# A minibinder interface on a P-II family nitrogen regulator

A leucine on a β-strand of the target, a P-II family nitrogen regulator, meets the starting minibinder in two ways: its backbone pairs with a binder strand, and its side chain lies against two binder phenylalanines. All structures and binding effects described here come from calculation, not experiment.

Target sequence: MKEIKAFIKPNRIQRVIEALSDNGFKSMTLSQAEGTGAFKSKGARPSLDFHVTDSPVVKLELVCQNEEAQAAIEIILKNSKTEEPGDGIIYIANIEDAFQIKTGDSLKKD

Starting binder, 63 residues: DEIVFNVNVRDRSGEIVQVRSTVYENDDGLFVIEPDADGVSDEAIRLATAFLREAMPKLPWAN

Folding the sequences together gives this model.
């Protein structure tokens, strides 16, 4: 199986989600990521709002079968690319298995 | 057709909470977010729901 991680600009995330969904990728993990100096302290988040000078990004994660990974990567690349610097990268990792905590079921297709 | 999202949010205590939410189109063509509330605070549900709406602002949301 593969784990795919991508850091996507907010103005592209809807297009990426829709394209992944249209191509059969129906389960995703989303997080708000902050690429600024706003979190300089270890542990607790500061109590005041930060004035962020960098644009926030969305972290998208998905798990898929090996044969699906190239299609997912191509969809993300096509829909996340801009004409500006800082479009980020996609991380791809081999994973042995993934289990749904609620059911204990493996996501591996065999 | 349904899309399942796991949304990671930071609550007021600074803890990261994952909210599983299903997004689907209802019979009126409007999109609905249905969070799995089991063991999840109302704050985390509100944060995750707001995040999904902000991530997909062009969808016709039911509410």
């Amino acid at each position: 199986m593969k784990e795919i991680k991508a850091f996507i600009k907010p103005n592209r995330i809807q297009r990426v989600i829709e394209a992944l969904s249209d191509n059969g990728f129906k389960s995703m993990t989303l997080s708000q990521a902050e690429g600024t100096g706003a979190f300089k302290s270890k542990g607790a988040r500061p109590s005041l709002d930060f004035h962020v000078t960098d644009s926030p990004v969305v972290k998208l994660e998905l798990v898929c079968q090996n044969e699906e990974a190239q299609a997912a990567i191509e969809i993300i690349l096509k829909n996340s690319k801009t004409e500006e610097p800082g479009d980020g990268i996609i991380y791809i990792a081999n994973i042995e298995d993934a289990f749904q905590i609620k059911t204990g079921d493996s996501l591996k297709k065999d | 057709d349904e899309i399942v999202f796991n949304v990671n949010v930071r609550d007021r205590s600074g803890e990261i909470v994952q909210v599983r939410s299903t997004v689907y189109e209802n019979d009126d063509g409007l999109f609905v977010i249905e969070p799995d509330a089991d063991g999840v605070s109302d704050e985390a549900i509100r944060l995750a729901t707001a995040f999904l709406r902000e991530a997909m602002p062009k969808l016709p949301w039911a509410n």

That leucine is target L30. Binder V4, N6 and N8, on the first strand, form backbone hydrogen bonds along target K26, M28 and L30. Binder F5 and F51 are the two phenylalanines, and M56 and K58, in the loop after the binder's helix, rest on a target helix around Q14. Each round mutates the baseline, meaning the best design so far, and is compared with it.

## The paired strand and the loop after the helix

Round 1, I3->E/V4->Y, is predicted to weaken binding. Binder E3 gains a hydrogen bond to target S21 but gives up the isoleucine's packing against K26. Y4 keeps the backbone pairing and adds contact with target S27, while binder N6 gains a hydrogen bond to target T29 and binder P57 settles against Q14. The added contacts do not yield a better design, and the starting baseline stays.

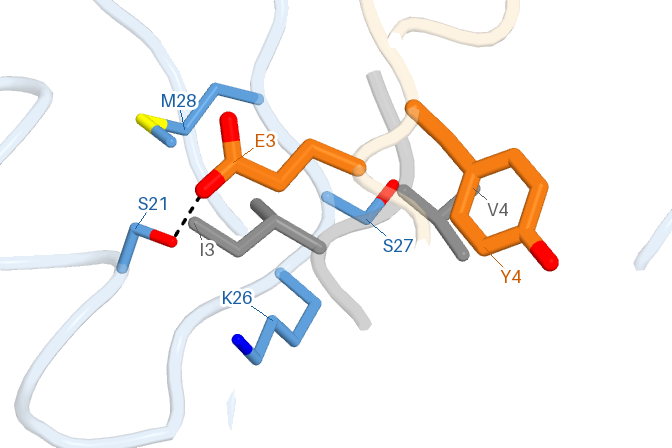
Binder I3->E/V4->Y beside target S21, K26, S27 and M28, with old side chains gray, new ones orange and target residues blue. Only one of the repeated predictions is pictured each time, with dashes for its possible hydrogen bonds; only those that persist from model to model count as bonds in the text.

In round 2, N8->Y/M56->Q is strongly disfavored by the calculation. Binder N8 originally hydrogen-bonds to target S31, and M56 lies against target Q14 and I17, but the variant cannot be placed reliably. A bulky ring on the paired strand or a polar amide beside I17 could each be responsible.

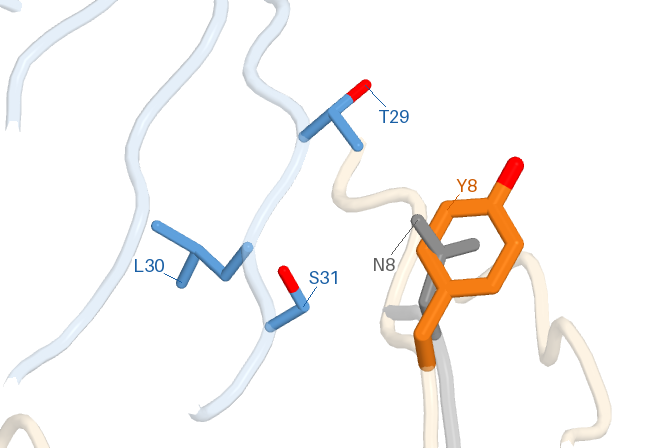
Binder N8->Y with target T29, L30 and S31.

Round 3 introduces D38->F/M56->F, and the design is much less likely to bind, by the model. No dependable complex emerges. Binder D38 has no lasting target contact to lose, so suspicion falls on position 56, where a rigid ring may fit against target Q14 and I17 less well than flexible methionine.

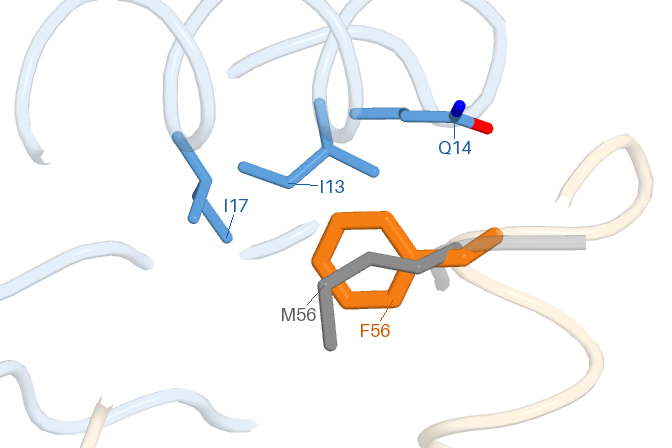
Binder M56->F near target I13, Q14 and I17.

The calculation disfavors R10->G/Q18->R in round 4. Binder Q18, on the second strand, only grazes target T29, whereas R18 forms a salt bridge with target E34 in a changed binding arrangement. Position 10 has no steady contact either way, though glycine there may loosen the first strand.

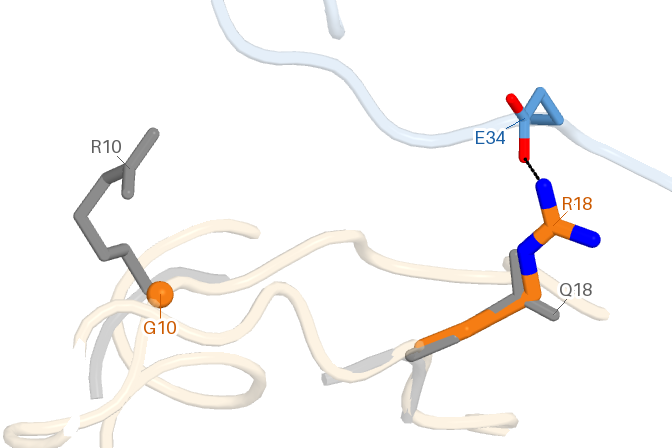
Binder R10->G/Q18->R and target E34, with the old binder superposed on the new pose.

For round 5, A55->Y/P57->L is predicted to weaken binding greatly. Binder A55 sits just within reach of target I13 and Q14, and P57 brushes Q14. The variant has no credible placement, perhaps because tyrosine crowds the target helix or because the loop needs proline's stiffness.

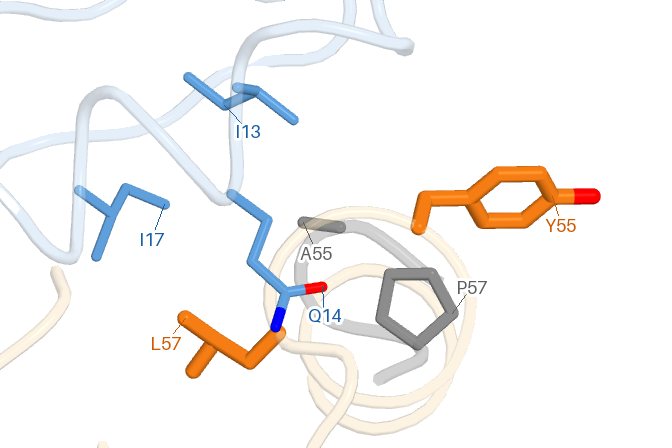
Binder A55->Y/P57->L, overlaid on the earlier pose, with target I13, Q14 and I17.

## The hydrophobic center and its margins

Round 6, I3->W/N6->I, leaves the design less likely to bind, by the model. Binder W3 retains the contacts with target S21 and K26, reaches I17 and hydrogen-bonds to S21. I6 preserves the asparagine's backbone pairing and its packing with target T29. These contacts do not explain the decline.

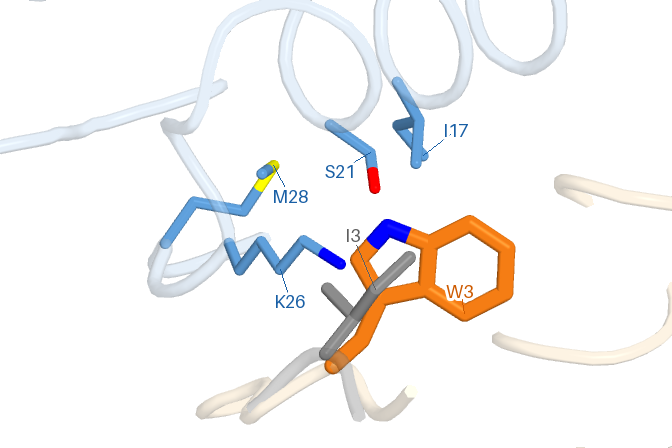
Binder I3->W among target I17, S21, K26 and M28.

F51->A/M56->F, in round 7, is heavily disfavored by the calculation. Binder F51 spreads over target L30, S31, Q32 and V58, a surface that alanine is too small to cover, and the variant finds no reliable binding mode. Because M56->F is also present, the cost of removing the ring is not isolated.

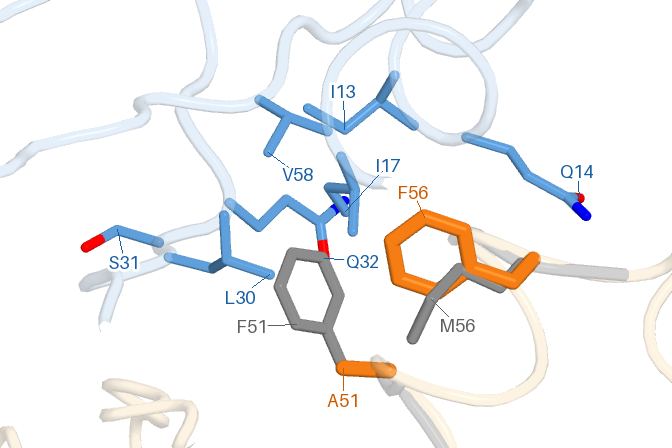
Binder F51->A/M56->F, overlaid on the earlier pose, with target residues including Q14, I17, L30, Q32 and V58.

Round 8 brings V7->M/D36->R, which is predicted to weaken binding sharply. Binder M7 packs against target L30, which valine hardly reaches, and loop position 36 has no persistent contact before or after. The contacts offer no clear cause, although the longer strand residue or the charge reversal might contribute.

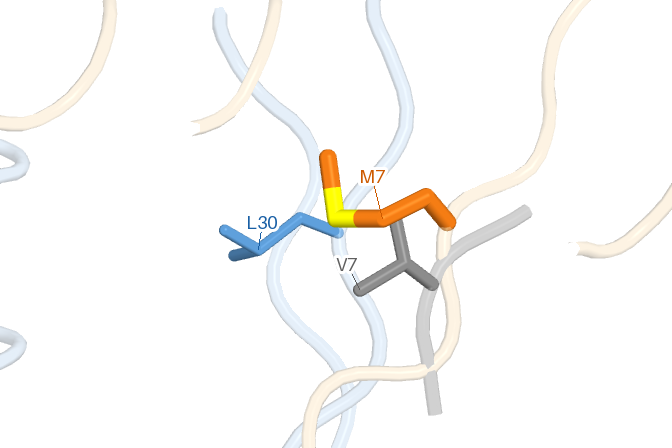
Binder V7->M next to target L30.

In round 9, I3->V/P57->F is disfavored by the calculation. The shorter binder V3 still meets target K26 but no longer S21, which may account for some of the loss. F57 gains a backbone hydrogen bond to target Q14, without a net benefit.

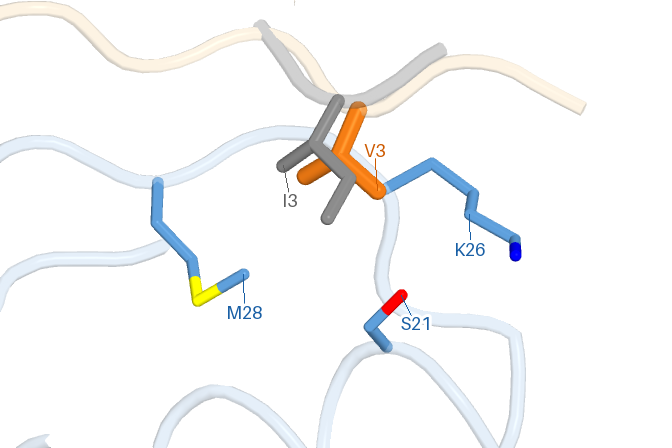
Binder I3->V with target S21, K26 and M28.

With F5->E/D36->I, round 10 is far less likely to bind, by the model. Binder F5 normally nestles among target I17, M28 and L30, while D36 has no steady partner. The variant gives no trustworthy complex, plausibly because burying a carboxylate among nonpolar side chains strips its water without compensation.

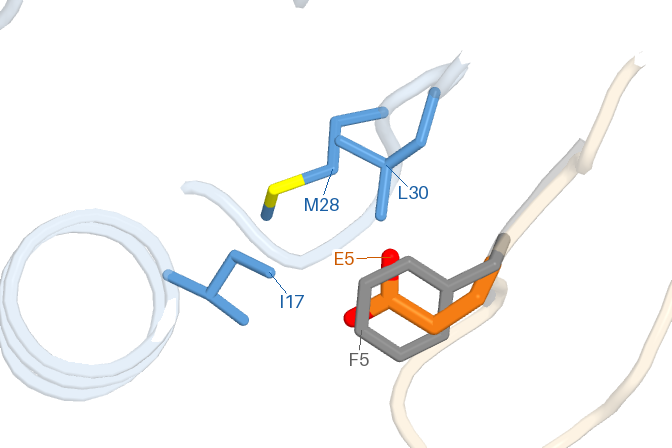
Binder F5->E facing target I17, M28 and L30.

Round 11, D36->Q/M56->F, is predicted to weaken binding severely. Binder M56 again gives up its place against target Q14 and I17, and the binder's position becomes uncertain. M56->F now shares this result across three different partner mutations, which points to the phenylalanine, although it is not tested alone.

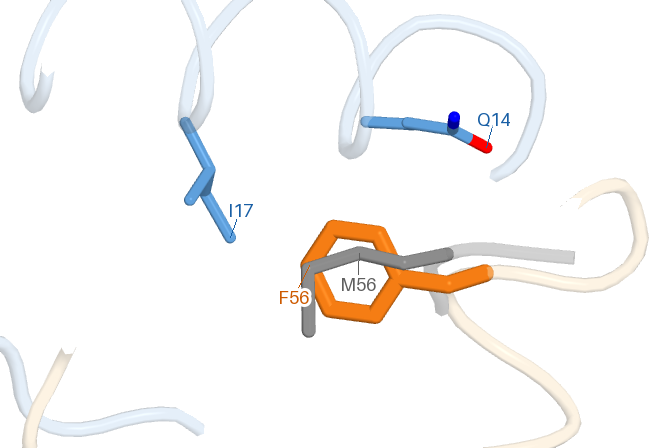
Binder M56->F beside target Q14 and I17.

A50->R/M56->L leaves predicted binding essentially unchanged in round 12. Binder L56 takes over methionine's packing with target Q14 and I17, and R50 makes no stable contact. Elsewhere, binder P57 gains contact with target Q14 while I3 loses target K26. Position 56 therefore seems to accept a nonaromatic hydrophobic residue of similar size. Neither mutation is carried forward.

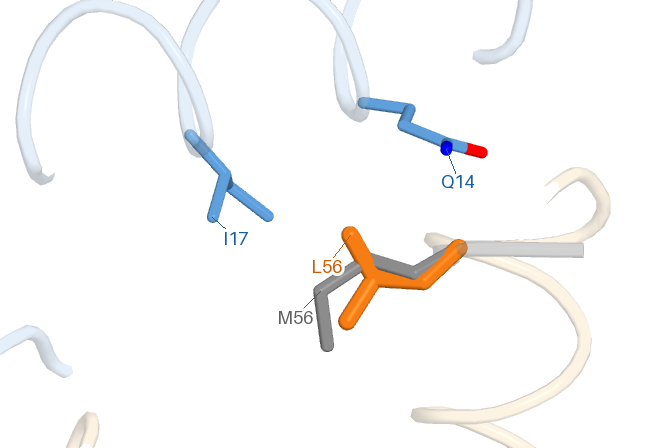
Binder M56->L beside target Q14 and I17.

The calculation strongly disfavors round 13, F51->Y/P57->N. No dependable arrangement replaces the packing of binder F51 across target L30, S31, Q32 and V58. The added hydroxyl may lack room or a partner there, or replacing P57, which only skims target Q14, may unsettle the loop.

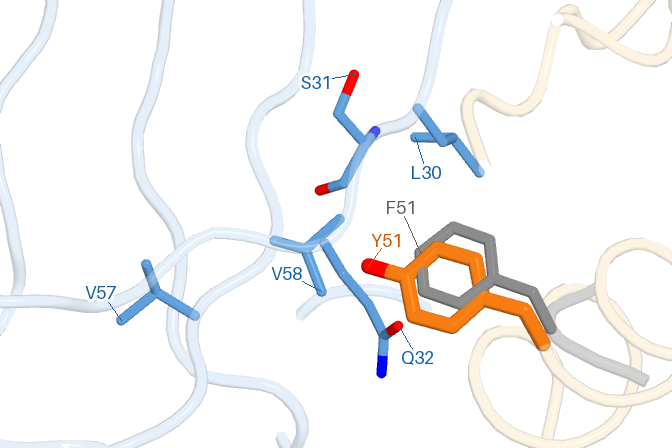
Binder F51->Y with target L30, S31, Q32, V57 and V58.

Round 14 tests V7->K/R10->N, a design much less likely to bind, by the model. Binder V7 has only marginal contact with target L30 and R10 has nothing steady, yet the variant cannot be docked convincingly. A charge near L30 or a disturbed binder strand are possible causes.

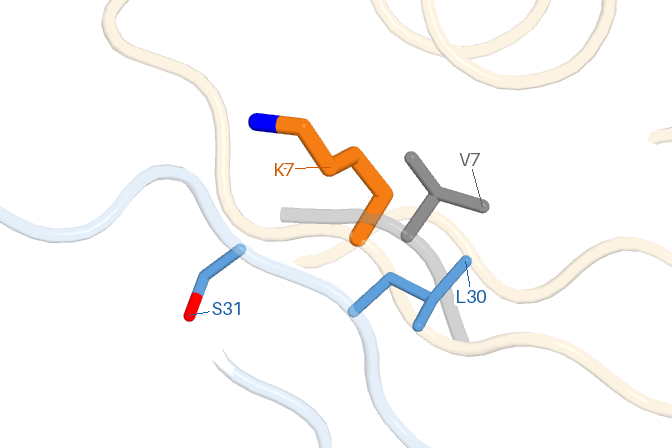
Binder V7->K near target L30 and S31.

In round 15, N8->D/P57->V is predicted to weaken binding substantially. Binder N8 bonds to the backbone of target L30 and to S31, and the variant has no well-defined placement. Aspartate keeps asparagine's shape but trades a side-chain hydrogen-bond donor for a charge. Losing the proline near target Q14 may matter too.

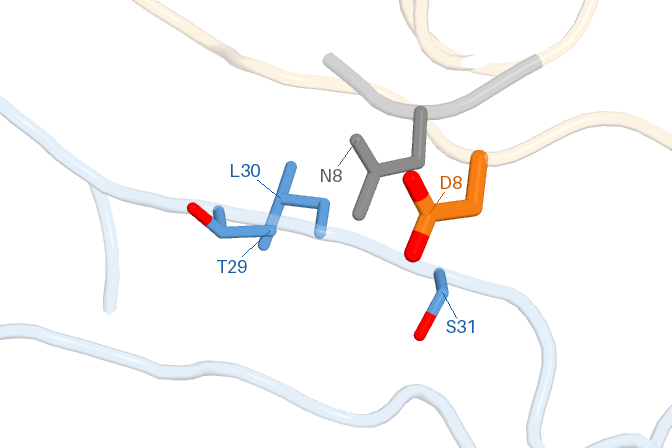
Binder N8->D with target T29, L30 and S31.

## The target helix and the neighboring strand

Round 16, A55->V/K58->D, is predicted to strengthen binding. Binder V55 packs against target I13, which alanine scarcely reaches, and D58 keeps the lysine's backbone hydrogen bond and packing with target Q14. A modestly larger hydrophobic group plausibly fills space beside I13, though the charge reversal may also help. Both mutations enter the baseline.

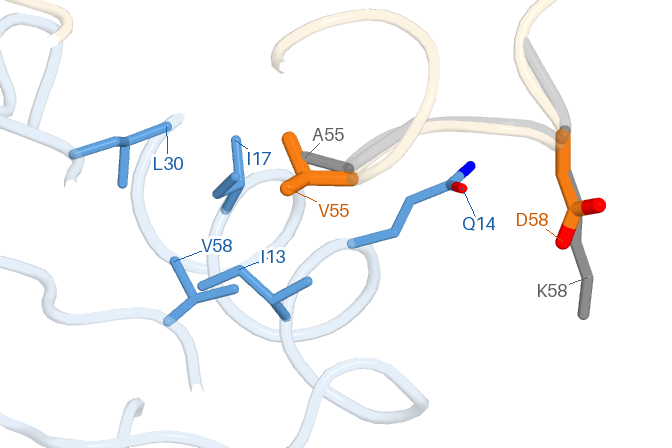
Binder A55->V/K58->D with target I13, Q14, I17, L30 and V58.

Against this baseline, V4->K/L52->E in round 17 is strongly disfavored by the calculation. Binder V4 pairs with target K26 and M28, and L52 lies at the fringe of target L30, but no reliable complex remains after mutation. Replacing both nonpolar residues with charged ones may compromise the strand or the packing of the binder's helix.

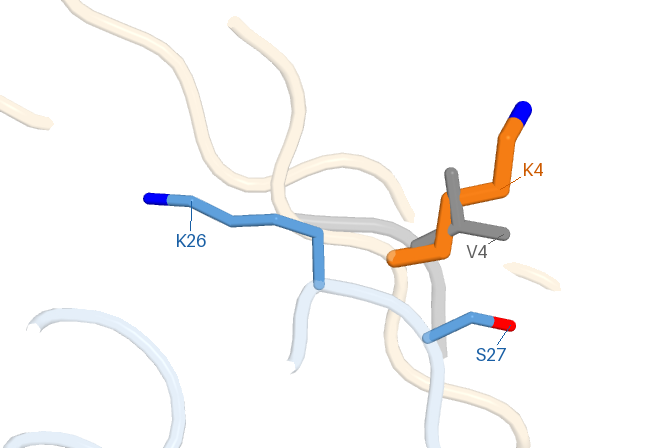
Binder V4->K, overlaid on the earlier pose, with target K26 and S27.

Round 18, R20->T/L59->K, makes the design more likely to bind, by the model. Binder L59 only brushes target Q14 and E18, whereas K59 forms a salt bridge with E18. Binder N6 also gains a hydrogen bond to target T29. Position 20, on the second strand, has no steady contact in either form, so the charge pair is the likelier, though unproven, cause. Both mutations are kept.

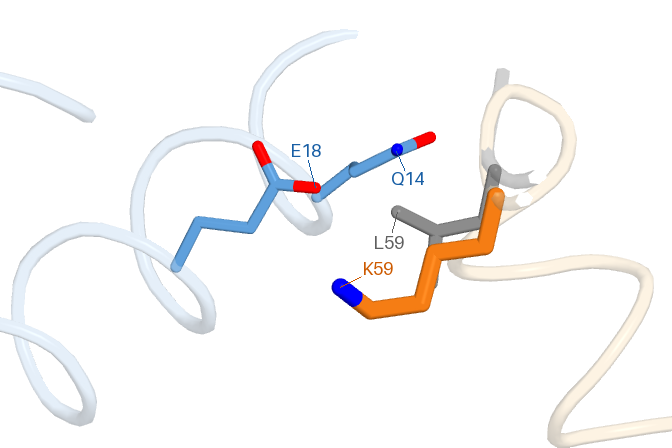
Binder L59->K with target Q14 and E18.

In round 19, V7->Y/N8->H is predicted to weaken binding markedly. Binder Y7 gains packing against target L30, but H8 loses the backbone bond to L30 and the hydrogen bond to S31. Binder F51 also parts from target V58, while V4 picks up target S27. The larger side chains appear to pry open this end of the paired strand, and the baseline stands.

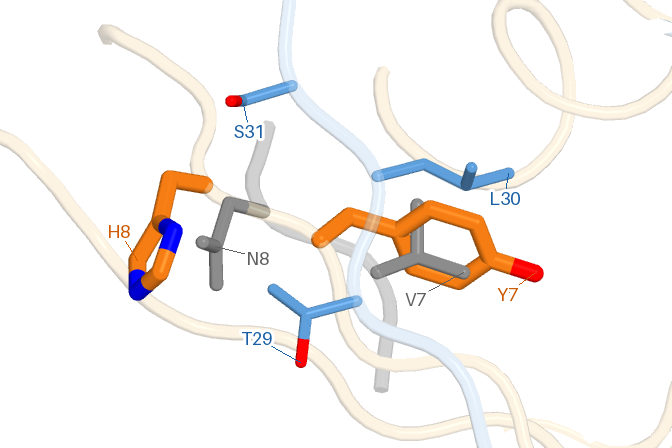
Binder V7->Y/N8->H with target T29, L30 and S31.

## The whole interface

The best design comes from round 18 and carries R20->T/A55->V/K58->D/L59->K. The calculation strongly favors it over the start and models its interface with confidence. In that model, binder D36 forms a salt bridge with target K102, while the starting bridge between binder D1 and target K26 no longer appears.

Final binder: DEIVFNVNVRDRSGEIVQVTSTVYENDDGLFVIEPDADGVSDEAIRLATAFLREVMPDKPWAN

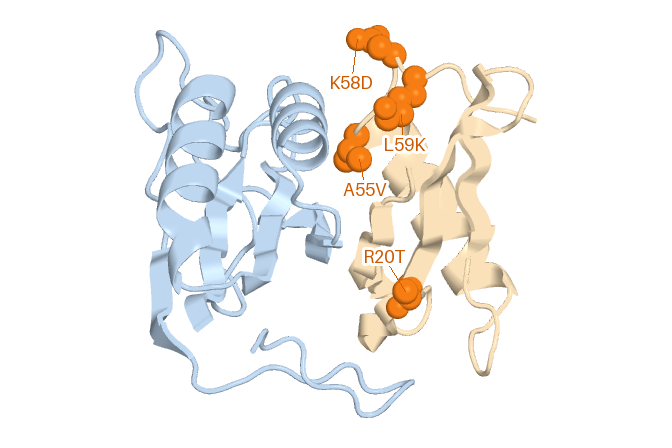
The final complex, with the target pale blue, the binder pale orange and side chains that differ from the start as orange spheres.

The predictions favor a binder strand that pairs with target K26, M28 and L30 through positions 4, 6 and 8, with asparagines at 6 and 8 bonding to target T29 and S31. Around it, they favor isoleucine at 3, phenylalanines at 5 and 51 against target L30, and methionine or leucine at 56 against target Q14 and I17. Along the target helix, the preferred combination is binder V55 beside I13, D58 beside Q14 and a positive K59 opposite E18.

Because the mutations come in pairs, individual liabilities are inferred. The predictions argue against charge at binder positions 4, 5, 7 and 52, larger residues at 7, an aromatic ring at 55 or 56, a polar residue at 56, and replacing N8, F51 or P57. Extra contacts alone are a poor guide, since several disfavored designs gain them.